# Substitutions in a nanobody directed at a thiol:disulfide interchange protein

The target was a thiol:disulfide interchange protein from Pseudomonadota.

Target sequence: MRKILTSFLMLLFVSPVFAAPKFTQDVNYFALSKAQPTVTGNKIEVRELFWYGCPHCYRMEPLFEKWLSNKPANVEFIRTPAVLRNSWAFDARVYYTFKELNLVDKLHRPFFDSIHKERKRIRNAEQLADFAAEHGIDRQAVLDAFNSFSVDSNTRRARVLSENYETNGVPTVIIGGKYRSSAASAGSYVKLIEIIDFLVKKVASETK

Starting nanobody, numbered sequentially along the chain: EVQLVESGGGLVQAGGSLRLSCVASGIDIEESVMAWYRQPPGNERDWVATIYEDFILTADSVKGRFTVSRDNAKNTLYLQMNSLEPEDTATYYCWDLENDIWGQGTLVTVSS

Structure prediction before any mutation:
């Protein structure tokens, strides 16, 4: 008597498990209604919109500094002073004065510190020249740059850029001229850094 | 035109409490970086507290005793001062960082 052992083959239906995206479009980040041109050639542009008077922007600075120390080779970082109201225009002009003189690396953090740590408010060109002189910068160079056509033009353009990037608050990041996020929509300062890396990868995958 | 008007100062015994108000016009305090400062007699203005959206920072000298808040519907900034000490005697000012505008101040005197 041969016993025939019928092996029941149990078919396991393995459904593919897709991990949920770490960040969700229209919750954590948003596509701009009109993609903006980039100024960074073949590199993916990471643009920060900031205001020197913003406490959140001040708190973000160490996180951006750390992220920049390990910036991917295919990324270019640009700061843009936001002008959401006329009263922000002076601080935008300060930024472009520093940029014109190649002083952003030297004076950007000290100027934030003057507001948020030292509780001072620089409100005119002479006060800005005094501030810069404390850091070894020639007063007349600051006054000339502050009053230059280039700084004036860039300051006026900052309002148009703020509008074109659909900036509702600061800090805001724009990735590849296509996606925006903020600390609020990303969920924290740390998550805003993480979403930059996520969106850089997303934009890179879309470039073909 | 931005205007800030402080009120609620006065004479109070040590250990007591006061609530200061700053009524703003010409700005929306919900969108503004607002602060409280104080100037003790014969001294410079000292920072007390800052509020912007959900961001609040308070000076170490008053932390746990003073609380900054606002009522957006009334466009009014508040400073709740508890456990007052004679060293808290000062003129208290509100400040709009964005426009660099100060109120006229309100005097607080804490007697021992």
């Amino acid at each position: 008597m041969r016993k025939i052992l019928t092996s029941f083959l149990m078919l396991l239906f393995v459904s593919p498990v897709f991990a949920a995206p770490k960040f969700t479009q229209d919750v954590n980040y948003f596509a701009l209604s009109k993609a903006q041109p980039t100024v960074t050639g073949n590199k993916i542009e990471v643009r920060e919109l900031f205001w020197y008077g913003c406490p959140h922007c001040y708190r973000m600075e160490p996180l951006f500094e750390k992220w920049l120390s390990n910036k991917p080779a295919n990324v270019e970082f640009i700061r843009t002073p936001a002008v959401l109201r006329n009263s922000w225009a002076f601080d935008a002009r300060v930024y472009y004065t520093f940029k014109e003189l190649n002083l952003v690396d030297k004076l950007h953090r000290p100027f934030f510190d003057s507001i948020h740590k030292e509780r001072k408010r620089i409100r005119n060109a002479e006060q800005l020249a005094d501030f810069a002189a404390e850091h070894g910068i020639d007063r007349q160079a600051v006054l000339d740059a502050f009053n230059s056509f280039s700084v004036d033009s860039n300051t006026r353009r900052a309002r148009v850029l703020s509008e074109n990037y659909e900036t509702n608050g600061v800090p805001t990041v724009i990735i590849g001229g296509k996606y925006r996020s903020s600390a609020a929509s990303a969920g924290s300062y740390v998550k805003l850094i993480e979403i930059i890396d996520f969106l850089v990868k997303k934009v890179a995958s879309e470039t073909k | 035109e931005v205007q800030l008007v402080e009120s609620g100062g006065g004479l109070v015994q040590a250990g007591g409490s006061l609530r200061l108000s700053c009524v703003a016009s010409g700005i929306d305090i919900e969108e503004s970086v607002m602060a409280w400062y104080r100037q003790p007699p014969g001294n410079e203005r000292d920072w007390v507290a800052t509020i912007y959206e959900d961001f609040i920072l308070t000076a170490d000298s008053v932390k746990g005793r003073f609380t900054v808040s606002r009522d957006n519907a009334k466009n009014t900034l508040y400073l709740q001062m508890n456990s007052l000490e004679p060293e808290d005697t000062a003129t208290y000012y509100c400040w709009d960082l964005e426009n660099d505008i100060w109120g006229q101040g309100t005097l607080v005197t804490v007697s021992s």

All structures and binding changes come from a computed assessment of each variant's interface, not from measurement.

1. W95M and N99H, both in the nanobody's CDR3, were together predicted to destabilize the complex severely. W95 had rested against target R121, while N99 only grazed target S87. The variant could not be placed reliably. Losing an aromatic face beside an arginine is a plausible cause, but the two substitutions were not separated, and neither was kept.

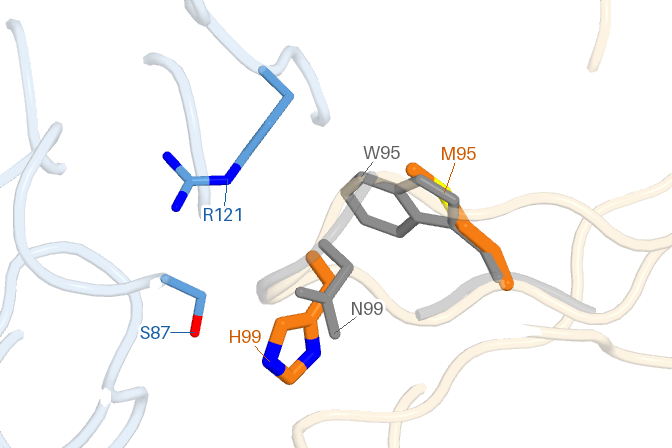
W95M and N99H laid onto the earlier pose near target S87 and R121, with old side chains gray, new ones orange and target residues blue. Here and below, any dashes link polar atoms that lie close in one sampled model; the text follows the consensus of the predictions, so the two can differ.

2. E53N, in CDR2, was predicted to impair binding. The glutamate had made only marginal contact with target H56, yet the neutral, shorter asparagine left the binding mode uncertain. So slight a contact does not explain the loss. The starting sequence remained the working design.

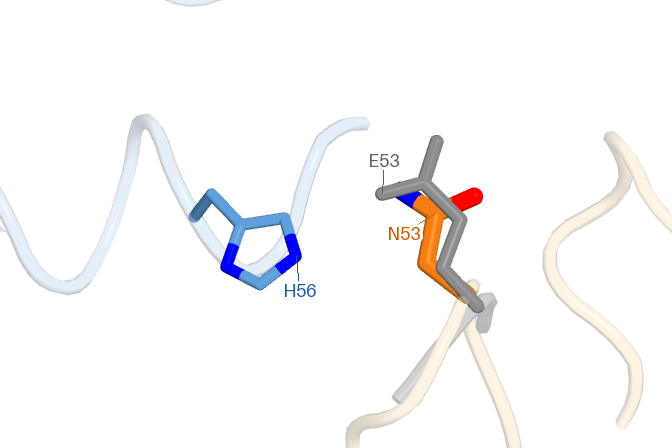
E53N laid onto the earlier pose beside target H56.

3. Pairing L57D in CDR2 with L97Y in CDR3 was predicted to boost binding greatly. L57 had merely brushed target R59 and R119, whereas the aspartate formed a salt bridge with R119. Y97 retained the leucine's packing against target W51, G53 and I115, but exchanged R121 for D91 and R123, packing against and hydrogen bonding to both. Binder D100 also gained a salt bridge to target R121. Both substitutions plausibly suited charged surroundings better than leucine had, although their shares of the gain were unresolved. Both entered the working design.

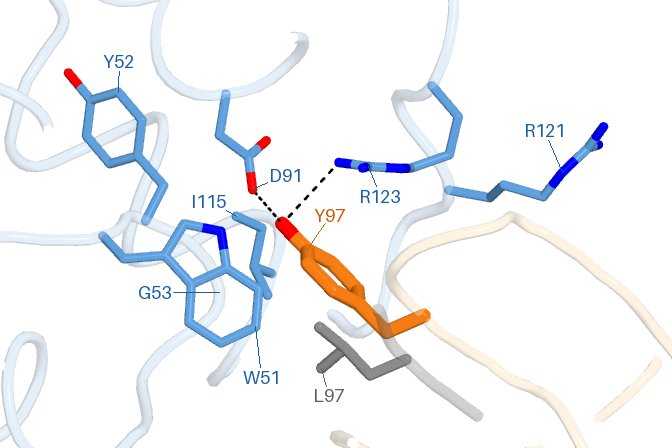
L97Y among target W51, G53, D91, I115, R121 and R123.

4. The CDR1 substitution E31L left predicted binding essentially unchanged. Leucine gave up the salt bridge to target R85 but preserved the backbone hydrogen bond to it, suggesting that this charge pair contributed little. E31 was retained.

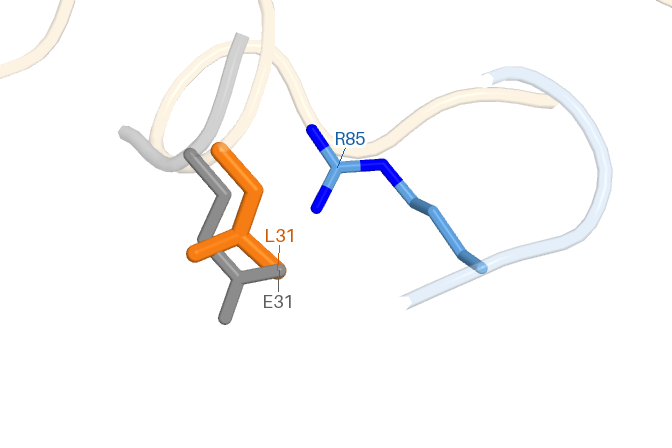
E31L beside target R85.

5. Y97F and E98Y, made together in CDR3, were predicted to diminish binding sharply. The first removed the hydroxyl from a residue that had hydrogen bonded to target D91 and R123. The second put a bulky ring where glutamate had paired with target R85 and hydrogen bonded to S87 and W88. No dependable pose emerged to show which loss mattered more, and the pair was discarded.

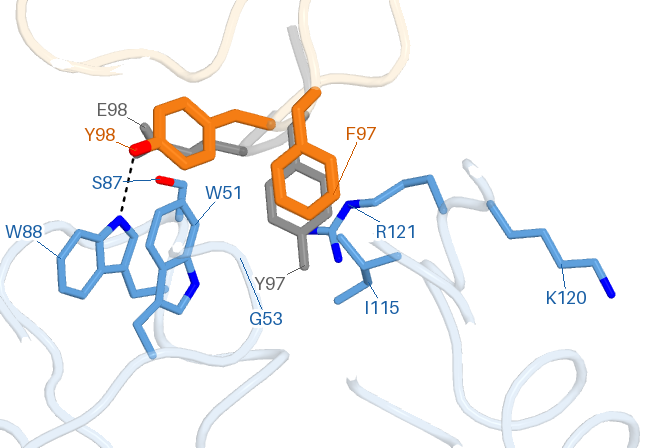
Y97F and E98Y with target W51, G53, S87, W88, I115 and R121.

6. With I29V in CDR1, the complex was predicted to be about as stable as before. Neither side chain touched the target consistently, so trimming one carbon presumably mattered little to the interface. The working design kept I29.

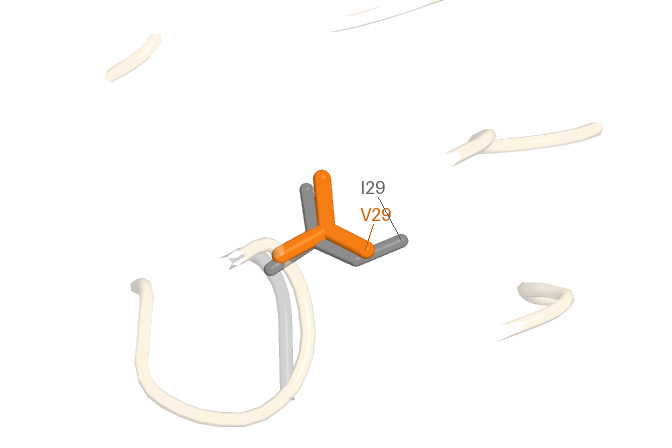
I29V, with no target residue near enough to be drawn.

7. The CDR2 substitutions Y52W and D57G were predicted to destabilize the complex markedly. Tryptophan preserved the tyrosine's contacts with target W51, P55 and H56 and added C54, but glycine lost the salt bridge to target R119. Elsewhere, binder E31 lost its salt bridge to target R85, and binder Y97 shifted some of its contacts from target D91 and R123 to R121. Either the larger ring or the missing carboxylate could have been responsible, and neither substitution was adopted.

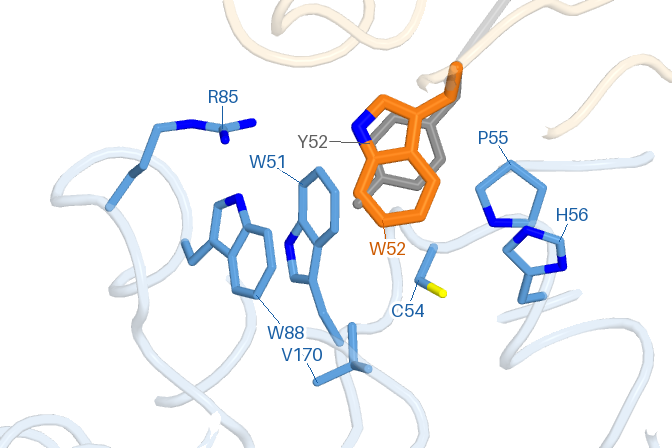
Binder Y52W near target W51, C54, P55 and H56.

8. Combining Y97F with D100R was predicted to impair binding severely. D100 had lain against target R121 and R123, forming a salt bridge with the former. An arginine there would probably repel both, on top of the loss of the Y97 hydroxyl, although the variant's placement was too uncertain to confirm this. The working design stood.

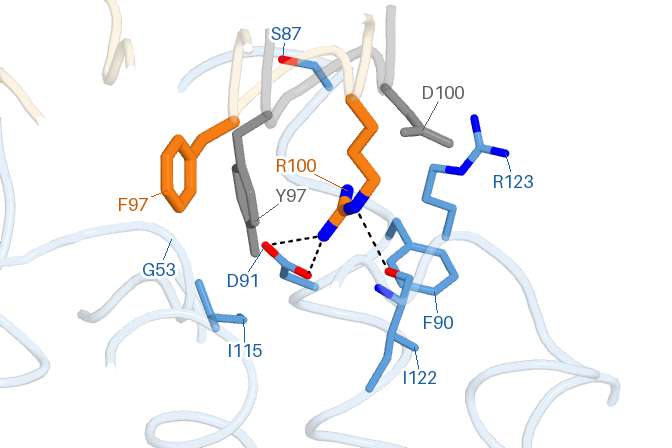
Y97F and D100R with target G53, D91, I115 and R123.

9. F55I, in CDR2, was predicted neither to improve nor to impair binding appreciably. Like phenylalanine, isoleucine packed against target P55 and R59. It also reached target H56, to which binder E53 gained a hydrogen bond. A nonpolar side chain apparently sufficed without a ring, but F55 stayed.

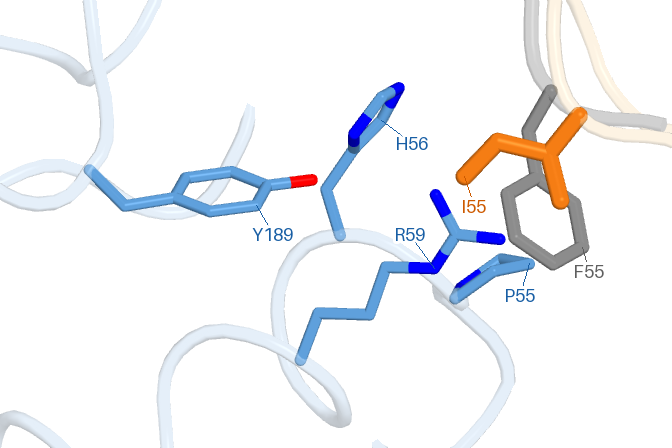
F55I near target P55, H56, R59 and Y189.

10. Shortening a CDR3 side chain through E98D made little difference to predicted binding. Aspartate still lay against target W51 and gained a backbone hydrogen bond to R123, but lost the glutamate's interactions with R85, S87 and W88. Those interactions were perhaps worth little overall, or were offset by the new bond. E98 remained in the working design.

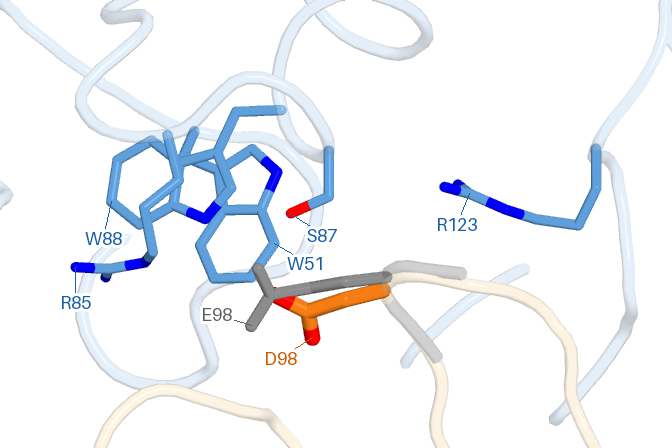
E98D among target W51, R85, S87, W88 and R123.

11. V33P in CDR1 and E98V in CDR3 were jointly predicted to diminish binding substantially. Both positions still touched target W51, but valine could not reproduce the polar bonds of E98. Farther away, binder D57 lost its salt bridge to target R119, and binder Y97 its packing against target D91. Proline may have constrained the backbone, or valine may have suited its polar neighbours poorly. Both were dropped without being tested separately.

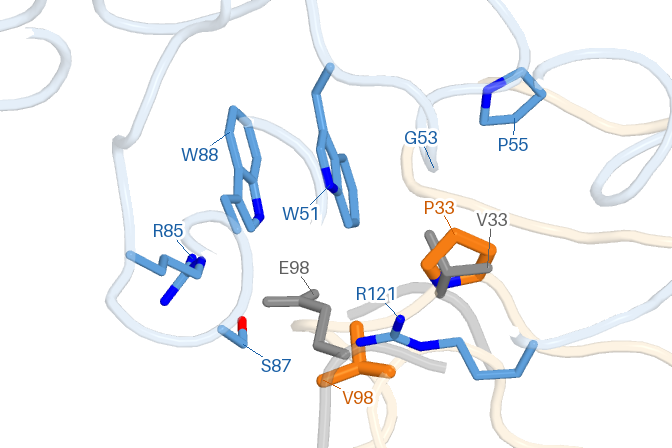
V33P and E98V with target W51, P55, R85, S87 and W88.

12. On its own, the binder substitution Y52I was predicted to destabilize the complex greatly. The tyrosine had spanned target W51, P55 and H56, and without it no trustworthy arrangement was found. A short, branched side chain probably could not cover these three rings as a flat aromatic one did. The tyrosine was kept.

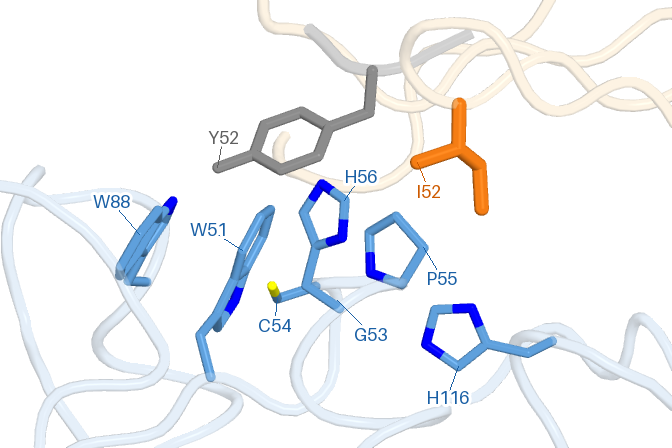
Binder Y52I near target W51, C54, P55 and H56.

13. Y97F, now made alone, was predicted to impair binding. Phenylalanine still packed against target W51, G53 and I115, but lost D91 and R123 and settled against R121, much as the original leucine had. The salt bridge from binder D100 moved from target R121 to R123. Because only the hydroxyl was removed, this round suggested that its hydrogen bonding held the ring in the more favorable position. Y97 stayed.

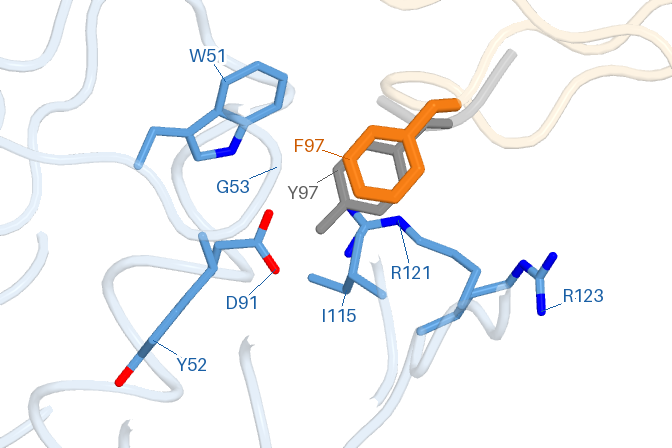
Y97F among target W51, G53, D91, I115, R121 and R123.

14. Introducing E98F was predicted to diminish binding drastically, and it was rejected. The variant had no well-defined pose. The site bounded by target W51, R85, S87 and W88 may have been unable to accommodate a large ring that offered none of the glutamate's hydrogen bonds.

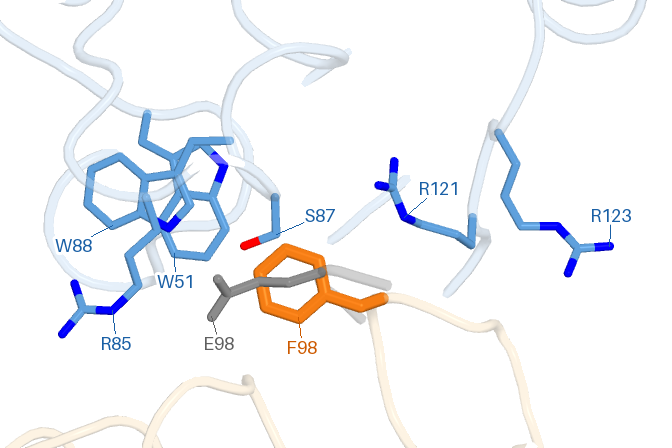
E98F with target W51, R85, S87 and W88.

15. At the same position, E98N was predicted to improve binding. Asparagine kept the packing against target W51 and S87 and the hydrogen bond to S87, while giving up W88 and the salt bridge to R85. The contacts alone do not explain the gain. One possibility is that a compact, neutral amide cost less to bury than a carboxylate. N98 joined the working design.

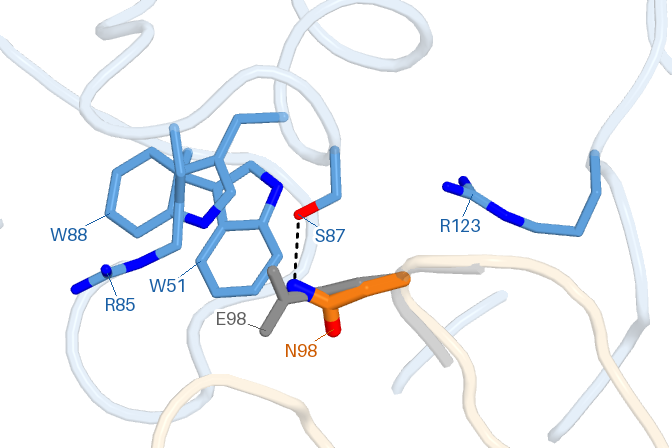
E98N among target W51, R85, S87, W88 and R123.

16. T58Y, in CDR2, had no appreciable effect on predicted binding. Although adjacent to the salt-bridging D57, neither residue made lasting contact with the target, so the added ring apparently found no partner. T58 was retained.

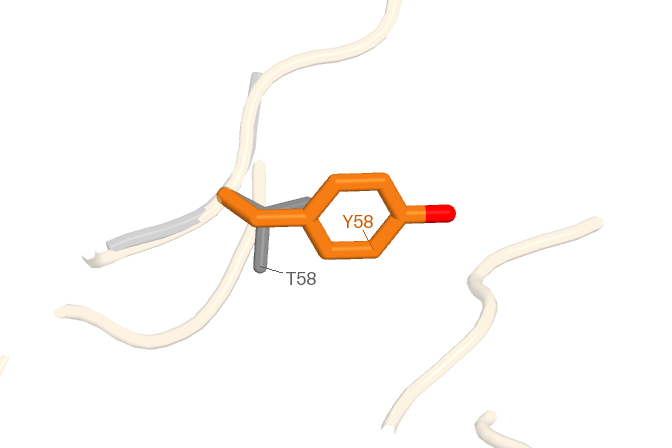
T58Y, with no target residue close enough to be shown.

17. The binder substitution Y52K was predicted to destabilize the complex severely. Tyrosine had rested on target W51 and P55, whereas the lysine variant adopted a different pose, with a salt bridge to target E163. That charge pair apparently could not compensate for the lost arrangement, and the substitution was rejected.

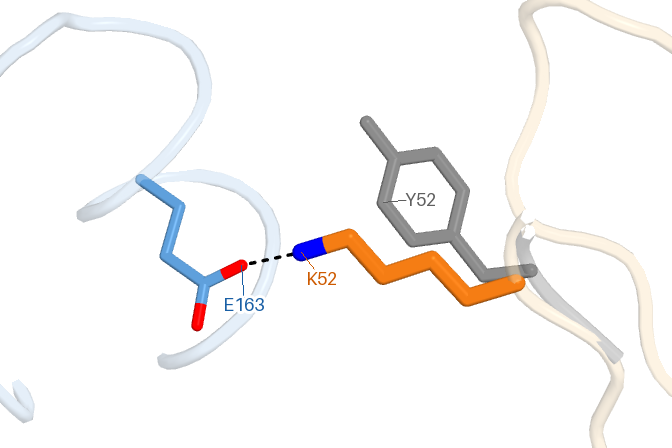
Binder Y52K near target E163, with the earlier binder laid onto the variant's pose.

The best design overall carried L57D, L97Y and E98N. Its interface was modelled with confidence, and it was predicted to bind far better than the starting nanobody.

Final sequence: EVQLVESGGGLVQAGGSLRLSCVASGIDIEESVMAWYRQPPGNERDWVATIYEDFIDTADSVKGRFTVSRDNAKNTLYLQMNSLEPEDTATYYCWDYNNDIWGQGTLVTVSS

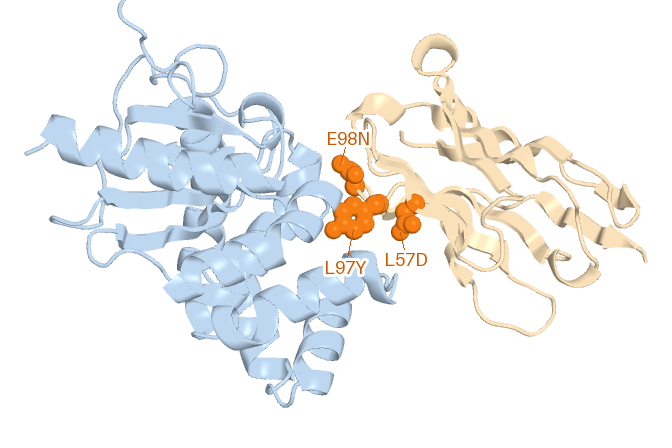
The whole final complex, with the target pale blue, the binder pale orange and side chains that differ from the start as orange spheres.

For this target, the predictions favor a binder that sets aromatic rings against the patch around target W51 and P55 and offers acidic groups to the arginines at 119 and 121. Tyrosine is preferred at binder position 97, where the ring meets target W51, G53 and I115 and the hydroxyl appears to secure the contacts with D91 and R123. Binder position 52 also favors tyrosine, lying across target W51 and P55. Aspartates at binder positions 57 and 100 pair with target R119 and R121, respectively, although neither position was varied alone. Binder position 98 favors a polar side chain, with asparagine ahead of either acid, while position 55 accepts phenylalanine or isoleucine.

The predictions argue against isoleucine or lysine at binder position 52, asparagine at 53, and phenylalanine at 97 or 98. Replacing binder W95, removing the charge at 57, or placing proline at 33 or arginine at 100 also appears risky, though only on the evidence of paired substitutions. The changes tried at binder positions 29, 31 and 58 offered no predicted advantage.